The target is an HK97 gp10 family phage protein from Methanobrevibacter sp.

Target sequence: MPVEITRNDTFTKKTDSSAYIKAMEDTVSEVSQKTMSECQSECPVRTGNLRDSHSVESDGMEATIRNSAEYWMYVVYGTSRMSANNYPQRAWNTIISQDMIGEIFKNKLKENGIDTE

Starting minibinder: QEVGAFILKIKGNDIKIDFRPIFEKFEKKLEKLFERYKKSGIDEEILKKSIRKIIKRMIKEFQKKEKEKQ

Predicted structure:
């Protein structure tokens, strides 16, 4: 019969989802940060104000990237004199096309003691 | 629908990204599995294999891409 060995060094000793939830939240945070960085690389740049006005917050399983420049919506949606430039959508499409989100999640699982191999 | 595993919406000056459709689904599956483990004491090896299967399915959901249109 087995000896009294704790389960603290197996694949997981968790009987709740807390480590998995933490990995999910960390994935949200990292993906949203990378998406903001991609927005910064794809946005139009003249003085750098639009690029530098991006910020990102994540809370649980949601994230928000905000741009504080008052003219941001005119850039994205366009005006009668300026063509729309939906660079946030292009940035997001770039992030999802790289297949990196699954790798980020695997890494966050490992950081929280969960081996997916 | 398989246009990305996540929903991006632009409202005002905000770009919102919502991971809940995928992550809440997996969280519920994990919670059910852990409840069974605590209640019935299923084999630890079966528990580990089940957890890996759930995680593999989630990672495949993240990896959907050019085949997102169906």
């Amino acid at each position: 019969m087995p000896v009294e060995i704790t389960r603290n060094d197996t694949f997981t000793k968790k009987t709740d989802s807390s480590a998995y939830i933490k990995a999910m939240e960390d994935t949200v945070s990292e993906v949203s940060q990378k998406t903001m960085s991609e927005c910064q690389s794809e946005c139009p740049v003249r003085t750098g104000n639009l690029r530098d006005s991006h910020s990102v917050e994540s809370d649980g399983m949601e994230a928000t990237i905000r741009n504080s420049a008052e003219y941001w919506m005119y850039v994205v949606y366009g005006t009668s004199r300026m063509s729309a430039n939906n660079y946030p959508q292009r940035a997001w499409n770039t992030i999802i096309s790289q297949d990196m989100i699954g790798e980020i999640f695997k890494n966050k699982l490992k950081e929280n003691g969960i081996d997916t191999e | 629908q398989e246009v990305g595993a996540f929903i991006l919406k632009i409202k005002g000056n905000d770009i919102k990204i919502d991971f809940r459709p995928i992550f809440e689904k997996f969280e519920k599956k994990l919670e059910k599995l852990f409840e069974r483990y605590k209640k019935s004491g299923i084999d630890e090896e079966i528990l580990k294999k089940s957890i890996r299967k759930i995680i593999k399915r989630m990672i495949k959901e993240f990896q959907k891409k050019e085949k997102e249109k169906q």

All structures and binding outcomes here are computer predictions, not measurements.

## Trial 1

Should D18E and F34V be made, predicted recognition of the target deteriorates sharply. Binder F34 lies against target T15, D16, S17 and Y20, whereas valine reaches only T15. Glutamate at strand position 18 preserves the like-charge encounter with target E62. The lost aromatic surface is the likelier cause, and the starting design remains the parent sequence.

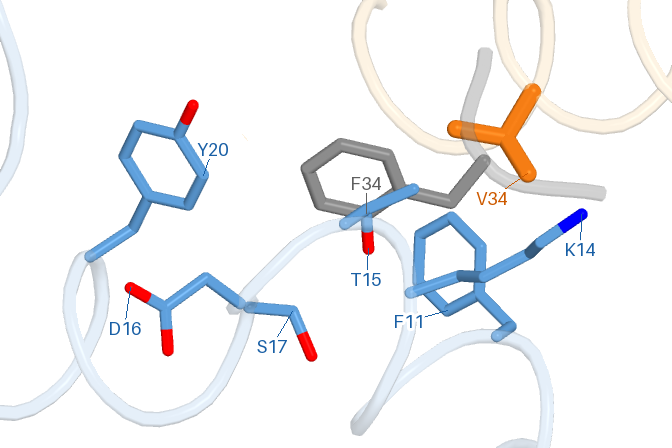
F34V near target T15, D16, S17 and Y20, with the old side chain gray, the new one orange and target residues blue. The close-ups each come from a single predicted structure, whose polar contacts are dashed; the discussion ignores those that don't recur across predictions.

## Trial 2

The expectation is that F19W with F23V weakens binding. Tryptophan in the binder's loop trades target V31 for T27. Valine in the first helix keeps target M24 and M61 but gives up T27, V28 and F105, probably leaving this hydrophobic patch underfilled. Neither swap is kept.

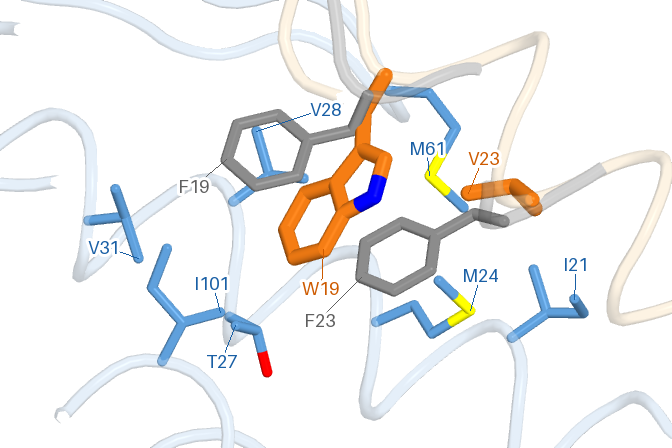
F19W and F23V beside target M24, T27, V28, V31 and M61.

## Trial 3

With D18S and M58I, predicted affinity increases. Serine removes a negative charge beside target E62 and rests against that residue, while isoleucine in the second helix retains methionine's contact with target F105. Relief of repulsion is a plausible explanation, although the swaps are not tested separately. Both enter the parent sequence.

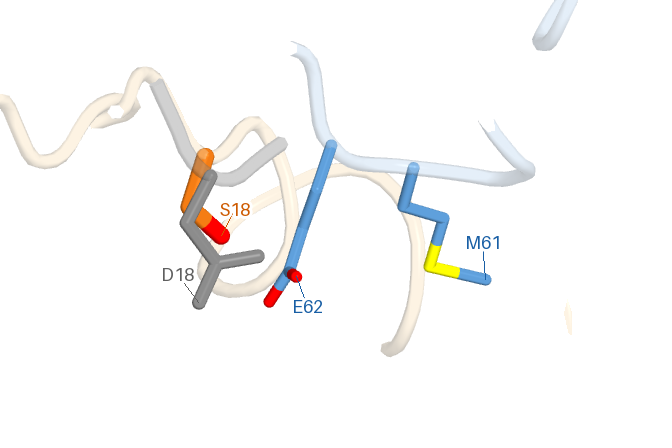
D18S beside target M61 and E62.

## Trial 4

If E24Q and I59L are introduced, binding is expected to stay about the same. Binder position 24 only grazes target M61 with either side chain. Leucine at 59 keeps target G102 and loses K106, apparently at little cost. The parent sequence stands.

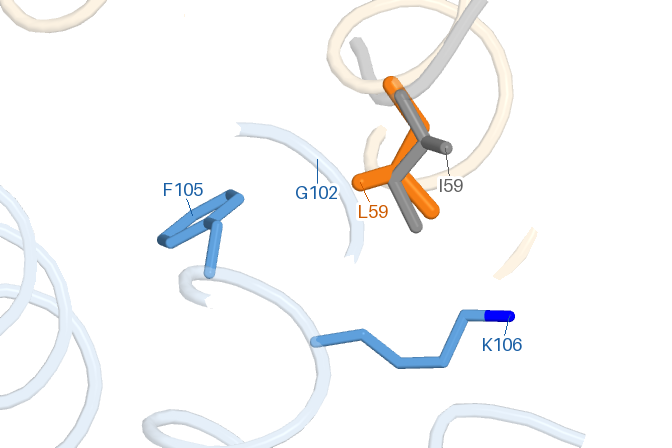
I59L near target G102, F105 and K106.

## Trial 5

Should F19I and F34Y be made, modelled recognition deteriorates. Isoleucine keeps the backbone hydrogen bond to target M61 but exchanges V31 and I101 for M24. Tyrosine retains target D16 and S17 but loses Y20, and the salt bridge from binder R20 to target E62 disappears. Either swap could disturb the hydrophobic fit, and both are dropped.

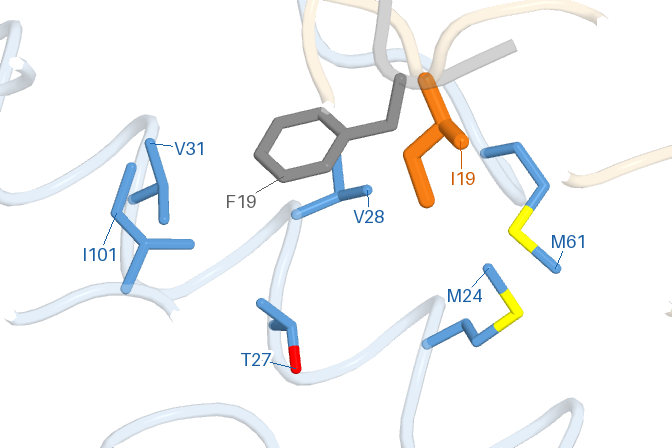
F19I among target M24, V28, V31, M61 and I101.

## Trial 6

K38E with I55N is predicted to weaken binding. Glutamate, replacing a largely unengaged lysine, forms a salt bridge with target R7. Asparagine hydrogen-bonds to target Y20 and the D115 backbone but abandons L109, while binder F34 and I51 lose Y20. The new polar bonds seem not to repay the lost nonpolar packing, and neither swap is retained.

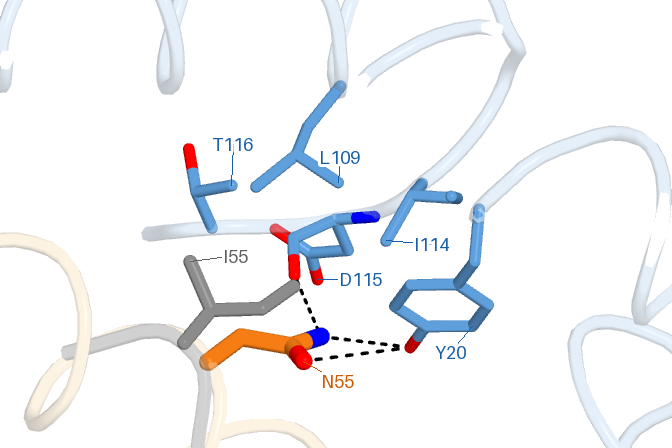
I55N near target Y20, L109, D115 and T116.

## Trial 7

In the event of F26W and L30F, computed affinity decreases. Binder F26 fits against target Y20, M24 and F105, but tryptophan merely brushes M24. Phenylalanine at 30 keeps target Y20 and adds M24. Enlarging these neighbors on the first helix may crowd the site, and the parent sequence is unchanged.

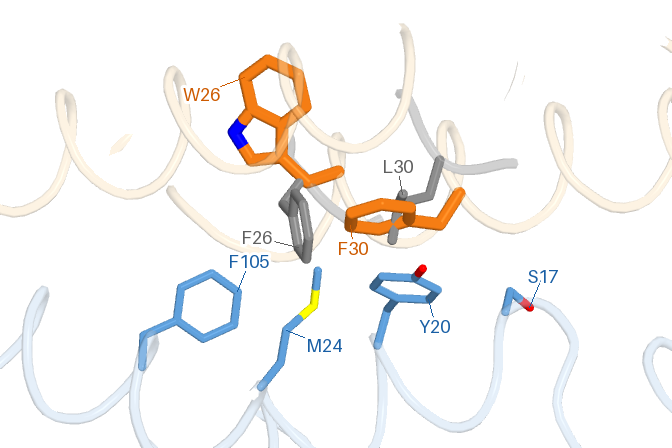
F26W and L30F beside target Y20, M24 and F105.

## Trial 8

If L8I and K38F are introduced, predicted binding holds roughly steady. Isoleucine in the first strand meets target W92 just as leucine does. Binder K38 only skims target T12, and phenylalanine finds no lasting partner, so the added ring appears to offer nothing. Neither is carried forward.

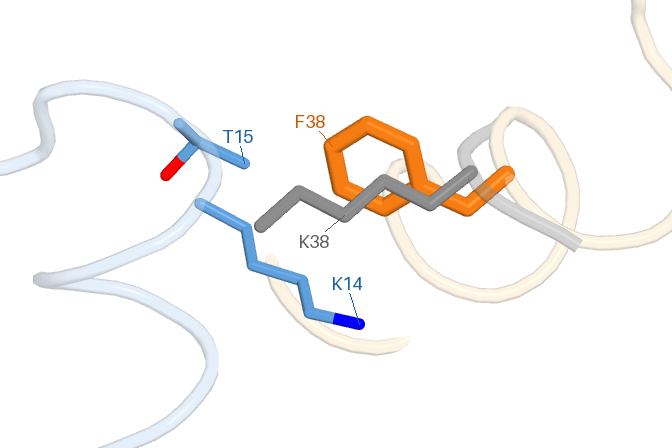
K38F near target K14 and T15, with the old binder laid onto the new pose.

## Trial 9

Should I17N and E24Q be made, recognition is expected to deteriorate greatly. Asparagine keeps the strand's backbone hydrogen bond to target A63 but loses isoleucine's packing against T35 and W92. Q24 has no persistent contact and was tolerated in trial 4, which points to the polar residue at 17 as the cause. Both are discarded.

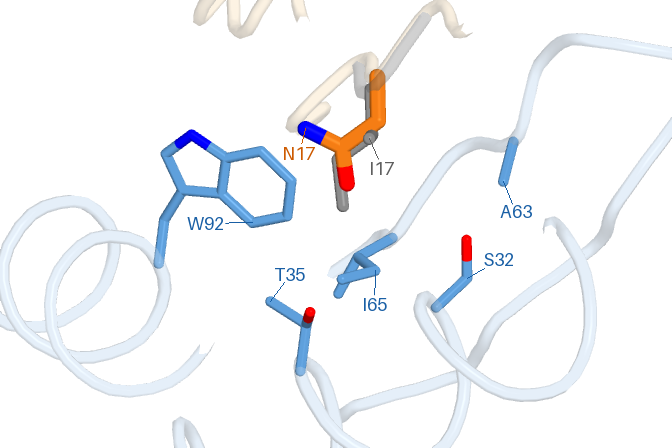
I17N among target S32, T35, A63, I65 and W92.

## Trial 10

The prediction is that K38Y with I59L leaves binding essentially unchanged. Tyrosine reaches target K13 and hydrogen-bonds to D16, while leucine this time preserves both G102 and K106. The new contacts bring no evident benefit, perhaps because they are peripheral, and the parent sequence stays.

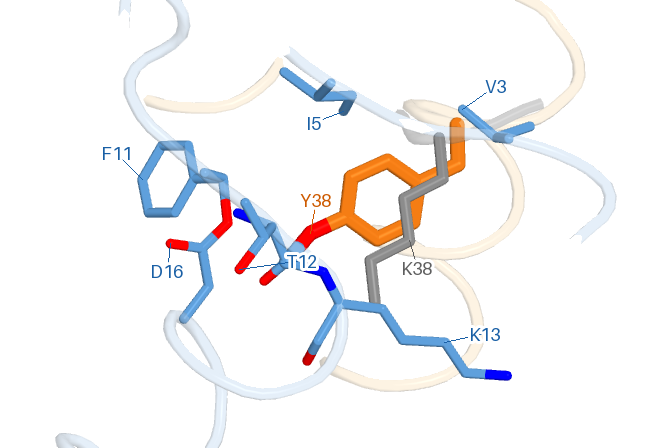
K38Y near target T12, K13 and D16.

## Trial 11

With V3N and K65E, modelled affinity increases. Asparagine gives up valine's contact with target I96, and binder position 65 has no stable partner before or after. Elsewhere, binder I17 gains target S32 and binder E44 hydrogen-bonds to target T15, but the swapped residues' own contacts do not explain the result. Both swaps join the parent sequence.

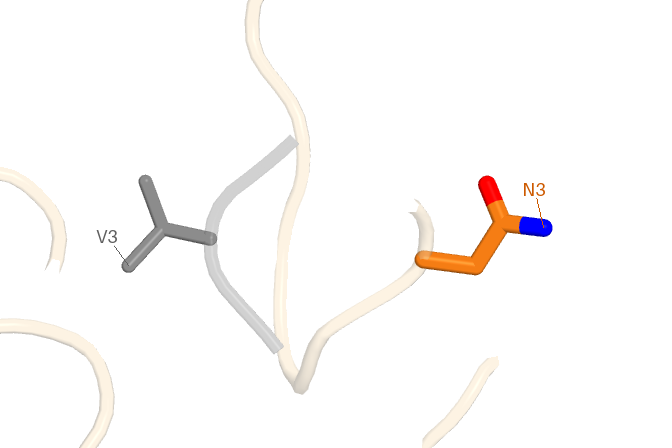
V3N, with the old binder laid onto the new pose and no target residue close enough to draw.

## Trial 12

If K16V and F19I are introduced, binding is predicted to weaken substantially. Valine at strand position 16 touches target E62, where lysine only skirted A63 and T64. Isoleucine again loses target V31 and I101, and binder R20 again loses its salt bridge to target E62. This repetition implicates F19I, though K16V may add to the cost. Neither is adopted.

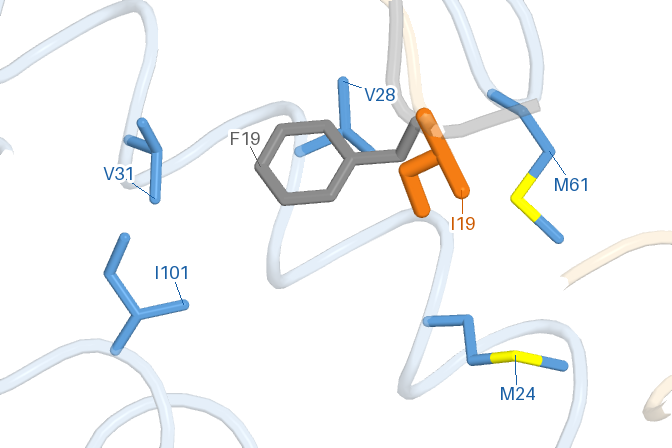
F19I near target V28, V31, M61 and I101.

## Trial 13

Should F19N and I59T be made, computed recognition deteriorates severely. Asparagine retains the backbone bond to target M61 but none of the packing against V28, V31 and I101. Threonine keeps target G102 and loses K106. Because losing K106 was tolerated in trial 4, the vacated hydrophobic site at 19 probably matters more. The parent sequence stands.

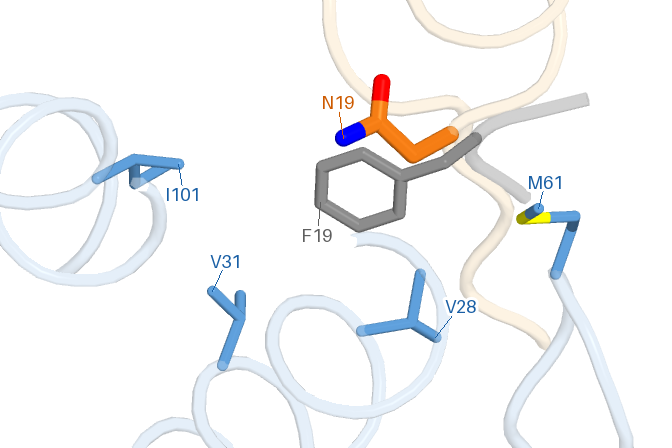
F19N near target V28, V31, M61 and I101.

## Trial 14

L8F with K69Q is expected to strengthen binding. Leucine meets only target W92, whereas phenylalanine also covers P88 and Q89. Glutamine, at the end of the second helix, exchanges contact with target I96 for a hydrogen bond to W92, and binder Q70 gains bonds to target D99 and the I96 backbone. Fuller engagement around W92 may account for the gain, with neither swap isolated. Both enter the parent sequence.

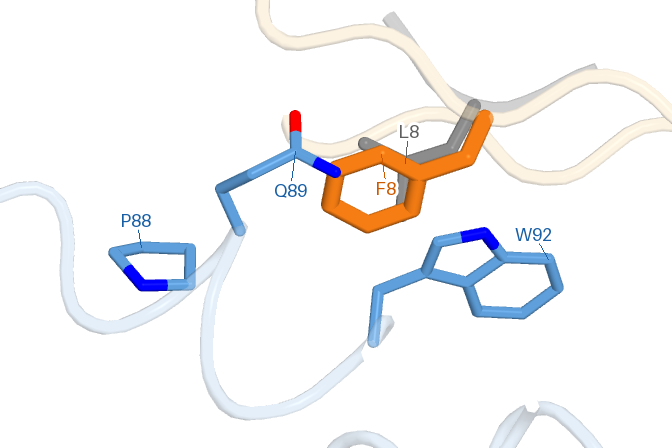
L8F beside target P88, Q89 and W92.

## Trial 15

In the event of E27A and I55V, predicted affinity decreases. Alanine loses glutamate's contacts with target I21 and M61, and scarcely reaches M24. Valine keeps target L109 but trades Y20 for T116. Both shorter side chains plausibly loosen the helices' fit against the target, and neither is kept.

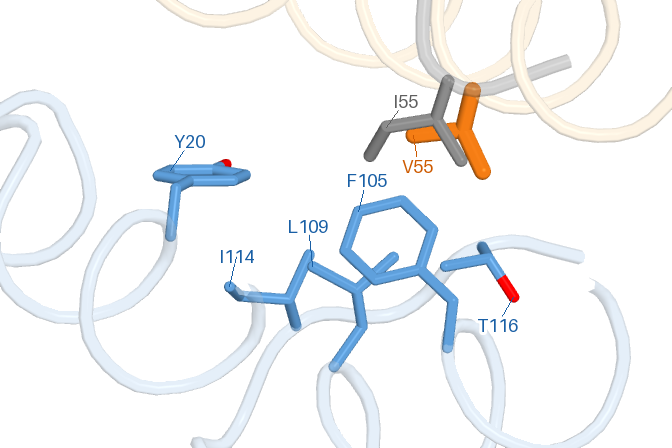
I55V near target Y20, L109 and T116.

## Trial 16

If D14N and I51L are introduced, modelled binding stays about the same. Asparagine remains against target T64 and replaces the salt bridge to R66 with a hydrogen bond, suggesting that the charge is dispensable. Leucine at 51 largely withdraws from target Y20, with no clear net penalty. The parent sequence is retained.

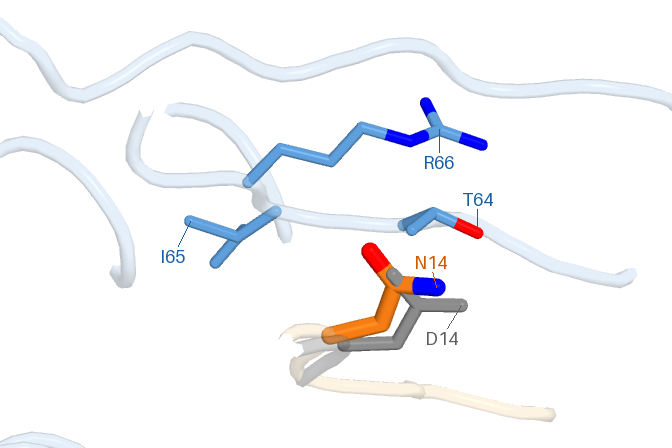
D14N beside target T64, I65 and R66.

## Trial 17

Should L30P and I55A be made, predicted recognition deteriorates markedly. Proline leaves target Y20 for S17, S18 and I21, and, lacking a backbone NH, may distort the binder's first helix. Alanine keeps target L109 but also loses Y20, so both swaps strip packing from the same ring. They are not carried forward.

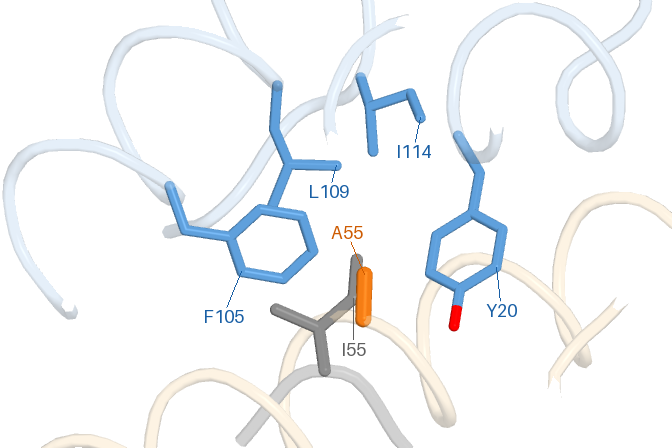
I55A near target Y20, F105 and L109.

## Trial 18

The expectation is that S40D with R52K weakens binding. Binder S40, in a loop, only grazes target R7, and aspartate finds no steady partner. Lysine loses arginine's salt bridge to target D115 and its contact with T116, meeting F11 instead. The lost bridge may contribute, but the whole binder also shifts, which blurs the attribution. Neither swap is kept.

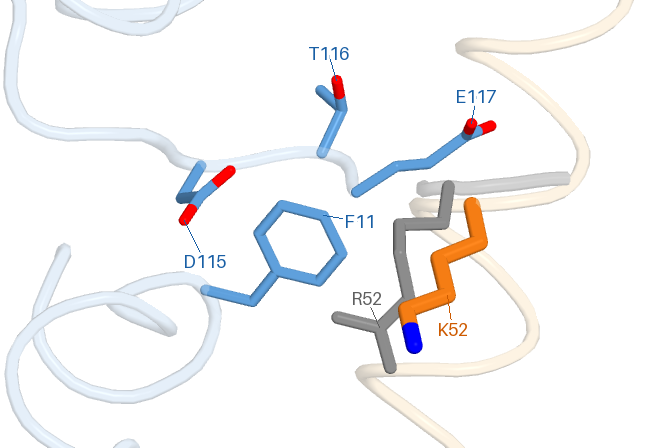
R52K near target F11, D115 and T116.

## Final design

The best design is that of trial 14, which carries V3N, L8F, D18S, M58I, K65E and K69Q. Its modelled interface is confident, and it is predicted to bind far better than the starting design.

Final sequence: QENGAFIFKIKGNDIKISFRPIFEKFEKKLEKLFERYKKSGIDEEILKKSIRKIIKRIIKEFQKEEKEQQ

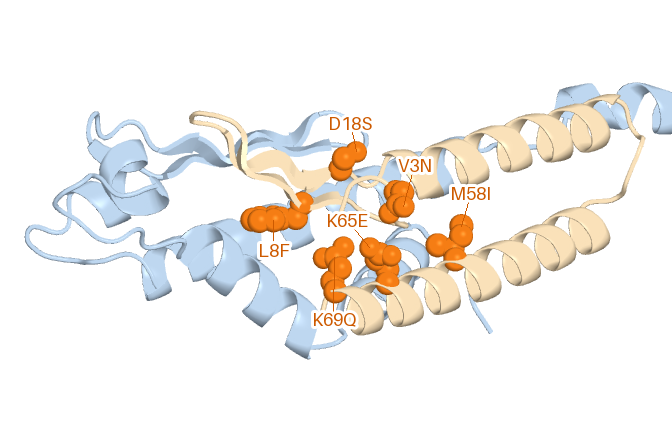
The final complex, with the target pale blue, the binder pale orange and side chains that differ from the start as orange spheres.

The predictions favor a binder that pairs a strand with the target and covers the adjacent helices with hydrophobic side chains. Binder I15, I17 and F19 make backbone hydrogen bonds to target I65, A63 and M61, but these appear insufficient without packing. Position 17 favors a nonpolar residue against target T35 and W92, and position 19 a phenylalanine spanning V28, V31 and I101. Binder F6 and F8 add aromatic surface around target W92.

On the binder's helices, the favored arrangement places F23 and F26 against target M24 and F105, with I58 and F62 also meeting F105. Binder L30, F34 and I55 surround target Y20. Since swaps come in pairs, these individual preferences are inferences.

Among polar positions, the predictions favor a neutral residue at binder position 18 beside target E62, arginine at 52 facing target D115, and glutamine at 69 bonding to target W92. Binder positions 14, 24, 38, 51 and 59 tolerate the conservative swaps or surface changes in trials 4, 8, 10 and 16. The changes to avoid are polar residues at 17, 19 or 55, smaller side chains at 19, 23, 34 or 55, tryptophan at 19 or 26, and proline within the first helix.